Biochemist: What are we starting from?

The target, a YbjN domain-containing protein from Corynebacterium: MATDPHPVTIERIAGIIADSELLDAAAAPDSSTDTASSIKLSFPDGEVVFALQGASLICDALWAGRIPSEQAATVLAVVNEWNLTNVRPTLRFFELEDAVLRCAASRRNALPDALNDEQLRHVVLGSLHAATQAFAGLAQAFPQAVTWQDDATTITIDAASVTEPTTAREDA

The starting 65-residue minibinder: MTDAEYFIELIKSLWEDGQKEGAKEQVEALEEDYEELKENNPGYQASSVDEQLAEIERVYEELQQ

Predicted structure:
Amino acid sequence: MATDPHPVTIERIAGIIADSELLDAAAAPDSSTDTASSIKLSFPDGEVVFALQGASLICDALWAGRIPSEQAATVLAVVNEWNLTNVRPTLRFFELEDAVLRCAASRRNALPDALNDEQLRHVVLGSLHAATQAFAGLAQAFPQAVTWQDDATTITIDAASVTEPTTAREDA
Amino acid sequence: MTDAEYFIELIKSLWEDGQKEGAKEQVEALEEDYEELKENNPGYQASSVDEQLAEIERVYEELQQ
């Protein structure tokens, strides 16, 4: 009973991230996350969002690098090589209207109805490790796009609500 | 720890806690991603990915003993 698995919530994910060795300082989540459907982590080299969607935990990572669209053939080659050599996350890129390419890494984790803390930690930390490896690979391939300091000495965590904390359905 | 190592620890923990359907679903989801990778990339040659998947499947089979 006391050690039984519990449903996955953004609050539990935030707690795992706050306790992890990936953070130098205690990240200060500013608001309660008990009703949130996503949480965003901001690293110097990108942003990682965990979102609960149905029976899945989505880990969607957006690399901070901005690549001129003239390099699209090179970006495609790098993305394809990653996807050929890594089952997950899956890399993709897209063009912004100002002729800038951005890269993202996506991973879906199918979840049981409930996980204990150790099991959830493996899902969350595995997802974060994979995302940061993808960021590192992109930085190595596109060093000209690296405009930040990557000393992981400060990491910010924001709980992101979908739209509002109120429930749309009538539950009593 | 690598992503594969985290995954192996997850399926072991699920199995040990009696969540055997959860462990099965995790392995099946990864196998589906692997098959999609192969189908979408006719020149696929990532032996390290093949070896990681084989190791995961071996661990899962041993859990079922």
């Amino acid at each position: 009973m006391a050690t039984d698995p519990h449903p996955v919530t953004i609050e539990r994910i935030a707690g795992i991230i706050a306790d992890s060795e990936l953070l130098d300082a205690a990240a200060a989540p500013d608001s309660s996350t008990d009703t949130a459907s996503s949480i965003k982590l901001s690293f110097p080299d990108g942003e990682v969002v965990f979102a609960l969607q149905g029976a899945s935990l989505i880990c969607d990572a957006l690399w901070a690098g901005r690549i001129p669209s003239e390099q699209a053939a090179t970006v495609l080659a790098v993305v394809n090589e990653w996807n050929l050599t890594n089952v997950r996350p899956t890399l993709r890129f897209f063009e912004l209207e100002d002729a800038v390419l951005r890269c993202a890494a996506s991973r879906r984790n199918a979840l049981p109805d409930a996980l204990n803390d150790e099991q959830l930690r493996h899902v969350v930390l595995g997802s974060l490790h994979a995302a940061t490896q993808a960021f590192a690979g992109l930085a190595q391939a596109f060093p000209q796009a690296v405009t930040w300091q990557d000393d992981a000495t400060t990491i910010t965590i924001d709980a992101a609500s979908v739209t509002e904390p109120t429930t749309a359905r009538e539950d009593a | 720890m690598t992503d594969a190592e985290y995954f192996i620890e997850l399926i072991k923990s699920l199995w040990e806690d009696g969540q055997k359907e959860g462990a099965k679903e995790q392995v099946e989801a990864l196998e589906e991603d692997y098959e999609e990778l192969k189908e979408n990339n006719p020149g696929y040659q990532a032996s390290s990915v093949d070896e990681q998947l084989a190791e995961i499947e071996r661990v899962y089979e041993e859990l079922q003993q």

Structural biologist: The binder's first helix lies along the target helix running from Gln119 to Ala130. Its second and third helices, and the loop between them, meet the target around Leu84, Thr85 and Arg88. All structures and outcomes here are computed, not measured.

Biochemist: Take L30Y first. The binder's Leu30, in helix 2, rests against the target's Arg88.

Structural biologist: It is predicted to be helpful and becomes the incumbent, our best design so far. Tyr30 touches the target's Val87 as well as Arg88, probably because its broad ring spans both.

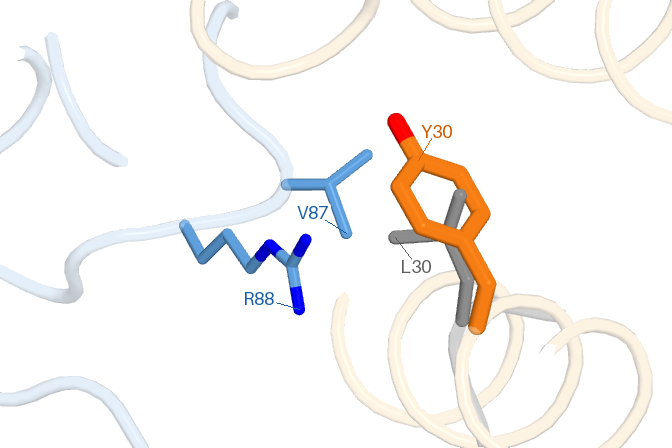
L30Y beside Val87 and Arg88, with the old side chain gray, the new one orange and target residues blue. Here and below, any dashes link polar atoms that lie close in one sampled model; only those that persist from model to model count as bonds in the text.

Biochemist: What about E9I with L14F? In helix 1, Glu9 touches the target's His122, and Leu14 its Pro112 and Gln119.

Structural biologist: The calculation strongly disfavors the pair and finds no reliable binding mode. The ring may crowd leucine's space, but either replacement could be responsible.

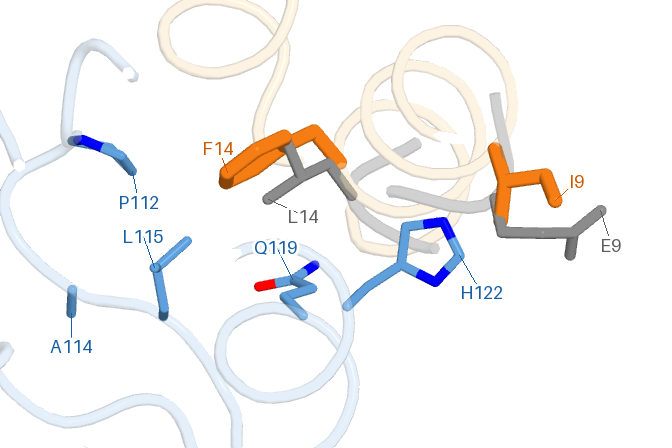
L14F and E9I near the target's Pro112, Gln119 and His122.

Biochemist: And L14E with Y30F, changing that same leucine and the tyrosine on the target's Val87 and Arg88?

Structural biologist: This variant is predicted to be very harmful, with no dependable placement. Burying a charge at 14 could be costly, though the lost hydroxyl at 30 may also matter.

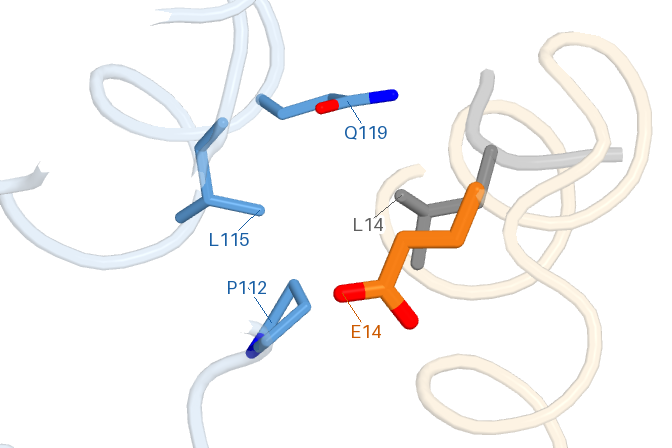
L14E near the target's Pro112, Leu115 and Gln119.

Biochemist: Suppose those positions take L14K and Y30H, alongside F7L. The binder's Phe7 only grazes the target's Arg88.

Structural biologist: Binding is predicted to weaken sharply, and the pose is again uncertain. Lysine and histidine both make packing positions more polar, a plausible cause, but the effects cannot be separated.

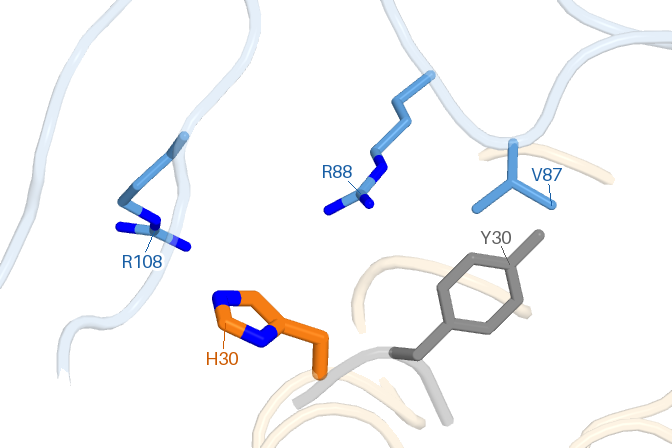
Y30H, overlaid on the earlier design's pose, near the target's Val87, Arg88 and Arg108.

Biochemist: How do M1Q and E9R fare? Met1 makes a backbone hydrogen bond with the target's His129, and Glu9 leans on its His122.

Structural biologist: They are disfavored by the calculation. Both contacts survive, and the binder's Phe7 settles against the target's Arg88, so the contacts don't explain the loss.

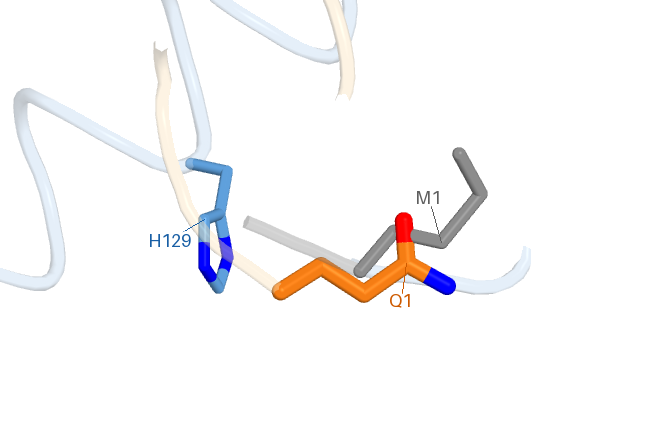
M1Q beside the target's His129.

Biochemist: Next is D3E with L37R. Asp3 forms salt bridges with the target's Arg88 and Arg107 and touches its Ala130. Leu37, in helix 2, touches its Val87.

Structural biologist: The pair is predicted to strengthen binding and becomes the incumbent. Glu3 keeps Arg107 and Ala130, while the binder's Asp33 takes over the Arg88 bridge. Arg37 hydrogen-bonds to the target's Thr90 and the backbone of Asn83, Asn86, Val87 and Pro89. Arginine's many donors suit loop carbonyls, which may explain the gain, although Glu3 could contribute.

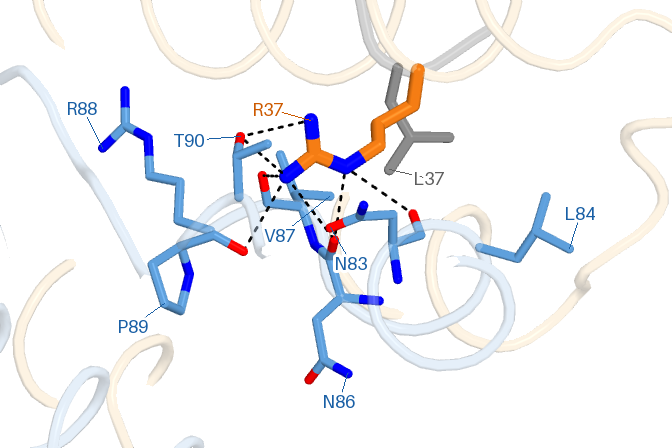
L37R beside the target's Asn83, Asn86, Val87, Pro89 and Thr90.

Biochemist: What of N41F and A46L? Both loop residues touch the target's Leu84.

Structural biologist: The calculation favors them, and both are carried forward. Phe41 covers the target's Asn80, Asn83 and Leu84, Leu46 stays on Leu84, and the binder's Ser48 meets the target's Thr85. More nonpolar surface around that leucine probably helps.

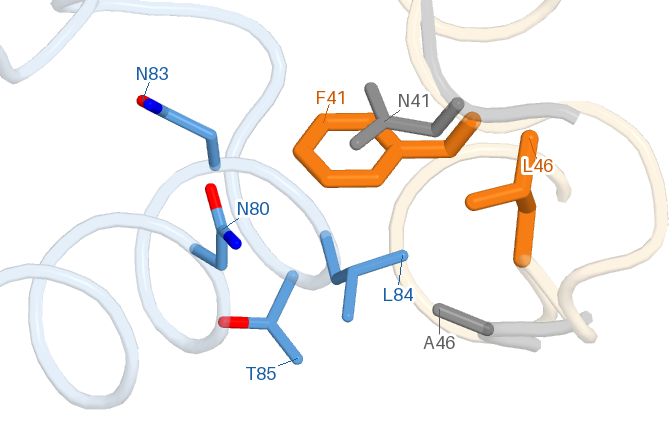
N41F and A46L near the target's Asn80, Asn83, Leu84 and Thr85.

Biochemist: Then R37Y with Q52H? Arg37 grips that target loop, and Gln52, in helix 3, hydrogen-bonds to the backbone of the target's Thr85 and Val87.

Structural biologist: A large loss of binding is predicted. Tyr37 bonds only to the backbone of the target's Asn83 and Leu84, and His52 makes no lasting contact. Neither ring seems able to reproduce the original hydrogen bonds.

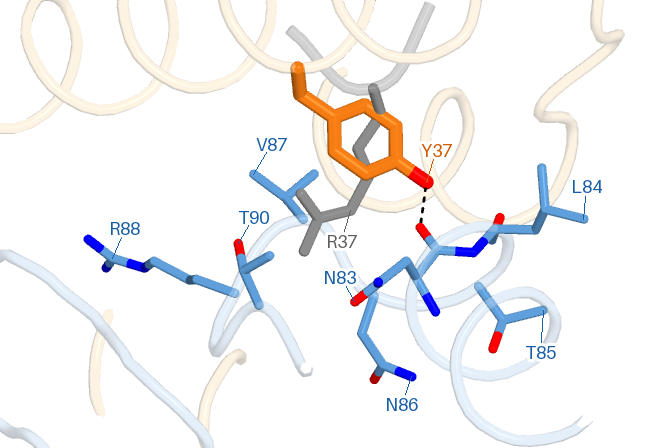
R37Y near the target's Asn83, Leu84, Val87 and Thr90.

Biochemist: Consider F41G and Q52Y, replacing the ring over the target's Asn80, Asn83 and Leu84, and that same glutamine.

Structural biologist: Together they are predicted to be very harmful. Gly41 hardly reaches Leu84, and Tyr52 has no stable partner. The binder's Tyr34 and Pro42 gain contacts, apparently too little to offset the lost packing and backbone bonds.

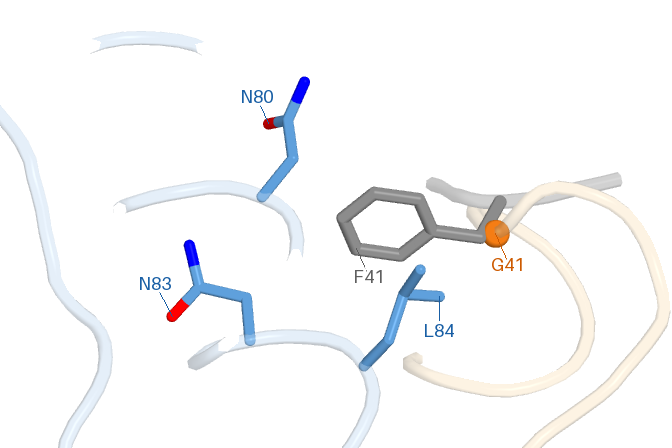
F41G near the target's Asn80, Asn83 and Leu84.

Biochemist: And E3D, F7L and R37A? Glu3 pairs with the target's Arg107, Phe7 brushes its Arg88 and Arg107, and Arg37 holds its loop.

Structural biologist: This variant is heavily disfavored by the calculation. Asp3 bridges both target arginines and Leu7 skims Arg88, but Ala37 loses contact and the binder's Gln52 releases the target's Val87. Losing the loop's hydrogen bonds is the likeliest cause.

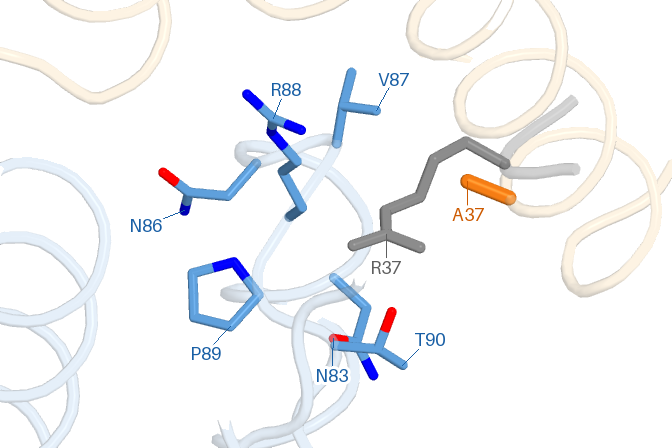
R37A near the target's Asn83, Asn86, Val87, Pro89 and Thr90.

Biochemist: How about F7Y with L14R? That changes the lightly touching phenylalanine and the leucine against the target's Pro112 and Gln119.

Structural biologist: Predicted binding is far weaker, with no trustworthy pose. The same happens with phenylalanine, glutamate and lysine at 14, suggesting that leucine's size and nonpolar character matter, although none is tested alone.

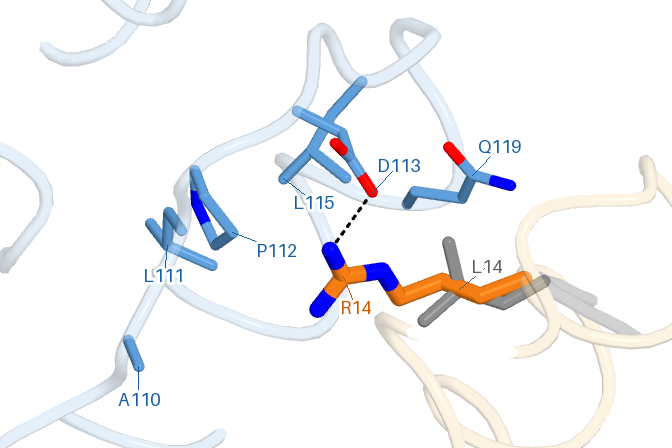
L14R near the target's Pro112, Leu115 and Gln119.

Biochemist: What happens with D33S, R37K and Q52R? Asp33 pairs with the target's Arg88, while Arg37 and Gln52 bond to backbone around its Val87.

Structural biologist: The calculation strongly disfavors them. Ser33 loses the salt bridge, and Arg52 makes only glancing contact. Lys37 keeps the backbone bonds to the target's Asn83, Asn86 and Val87 but misses Pro89 and Thr90, so positive charge alone may not suffice.

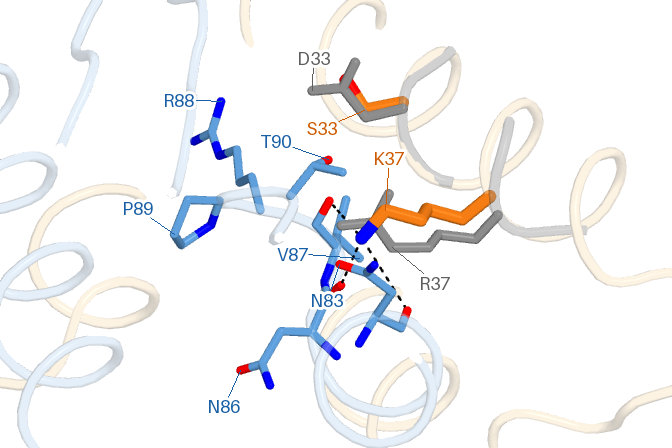
R37K and D33S near the target's Asn83, Val87, Arg88, Pro89 and Thr90.

Biochemist: Now L10F, R37Y and V49R. Leu10 touches the target's Gln119 and Val123, Arg37 holds its loop, and Val49 lies on its Thr85, Asn86 and Val87.

Structural biologist: The combination is predicted to weaken binding greatly. Phe10 adds the target's Leu115, and Arg49 bonds to its Asn83 backbone. However, Tyr37 merely rests on Asn83 and Leu84, and the binder's Phe41 leaves Asn80 and Asn83. Those losses probably outweigh the additions.

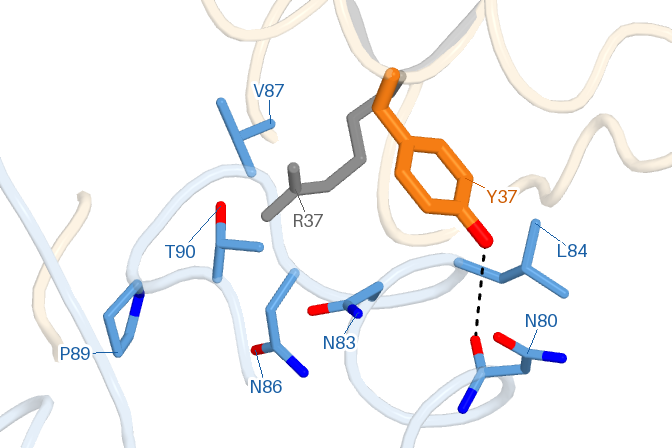
R37Y near the target's Asn83, Leu84, Val87 and Thr90.

Biochemist: What about E16N, D17N and E25L? Asp17 hydrogen-bonds to the target's Asn116 and Gln119, while neither glutamate has a steady partner.

Structural biologist: They are predicted to be helpful, giving a new incumbent. Asn16 stays free, Asn17 bonds to the backbone of the target's Thr3, and Leu25 covers its Ala110 and Pro112. The binder's Ser13 also gains a hydrogen bond to the target's Glu118. Both the nonpolar packing and reduced negative charge near an acidic target could contribute.

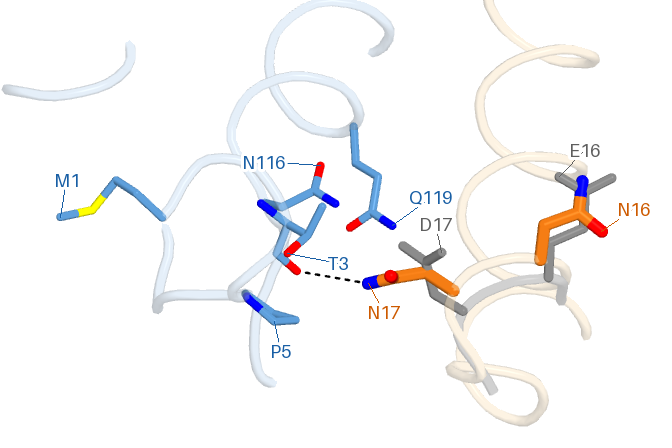
D17N and E16N near the target's Thr3, Pro5, Asn116 and Gln119.

Biochemist: And Y30N alone, replacing the ring on the target's Val87 and Arg88?

Structural biologist: It is predicted to be severely harmful, leaving no credible pose. Since leucine supports a pose here and tyrosine does better, this position probably needs a sizeable packing surface, which asparagine lacks.

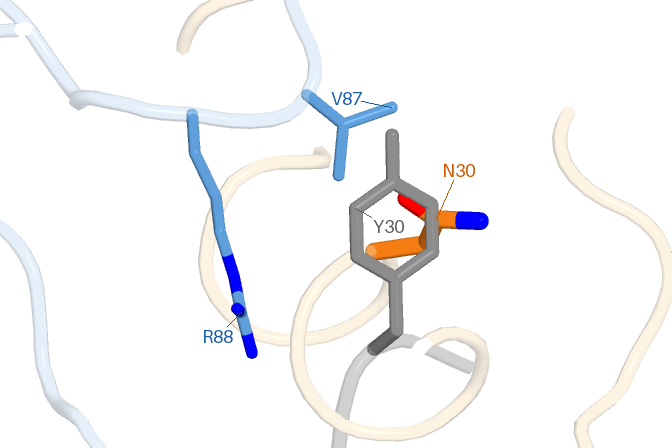
Y30N, overlaid on the earlier design's pose, near the target's Val87 and Arg88.

Biochemist: How do Q26I and Y44M compare? Gln26 hydrogen-bonds to the backbone of the target's Ala110, and Tyr44 touches its Leu84.

Structural biologist: The calculation disfavors this variant. Met44 keeps Leu84, but Ile26 cannot make the side-chain hydrogen bond and only skims Ala110 and Pro112. The binder's Asp33 also loses its salt bridge. These losses may outweigh new contacts along helix 1.

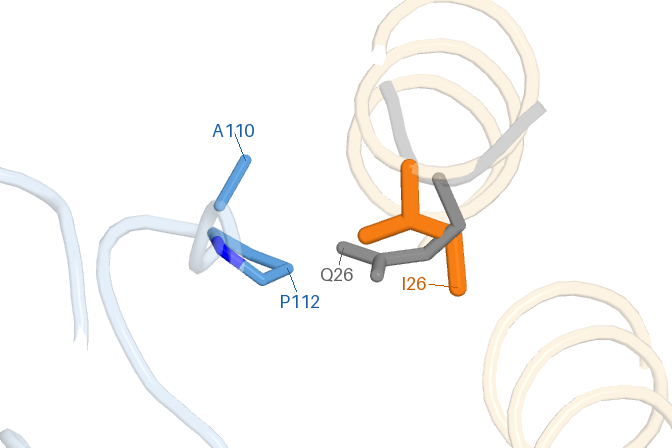
Q26I near the target's Ala110 and Pro112.

Biochemist: Which design comes out best overall?

Structural biologist: The one carrying D3E, E16N, D17N, E25L, L30Y, L37R, N41F and A46L. It is predicted to bind far better than the start, with a confidently modelled interface.

Its sequence: MTEAEYFIELIKSLWNNGQKEGAKLQVEAYEEDYEERKENFPGYQLSSVDEQLAEIERVYEELQQ

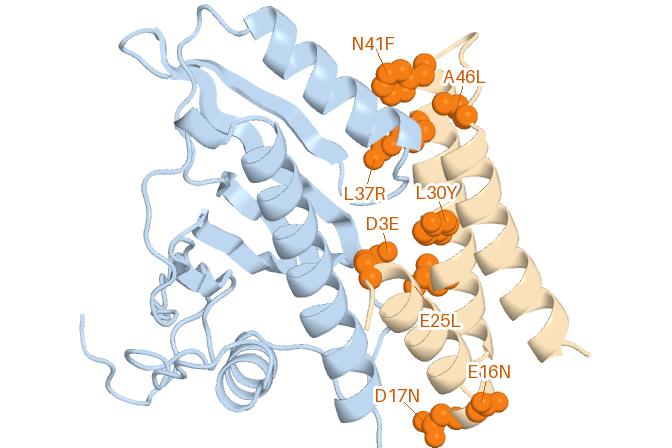
The final complex, with the target pale blue, the binder pale orange and side chains that differ from the start as orange spheres.

Biochemist: So what does this target want from a binder?

Structural biologist: The predictions favor hydrogen-bond donors facing the target's backbone: Arg37 and Gln52 around its Val87, and Gln26 at its Ala110. They favor acidic Glu3 and Asp33 opposite the target's Arg107 and Arg88. For packing, they favor Tyr30 over the target's Val87 and Arg88, Phe41 by its Leu84, Leu25 on its Ala110 and Pro112, and Leu14 beside its Gln119.

They argue against a small polar residue at binder position 30, charged or aromatic residues at 14, and giving up Arg37 or Gln52. Only position 30 is tested in isolation, so the other preferences are inferred from combined replacements.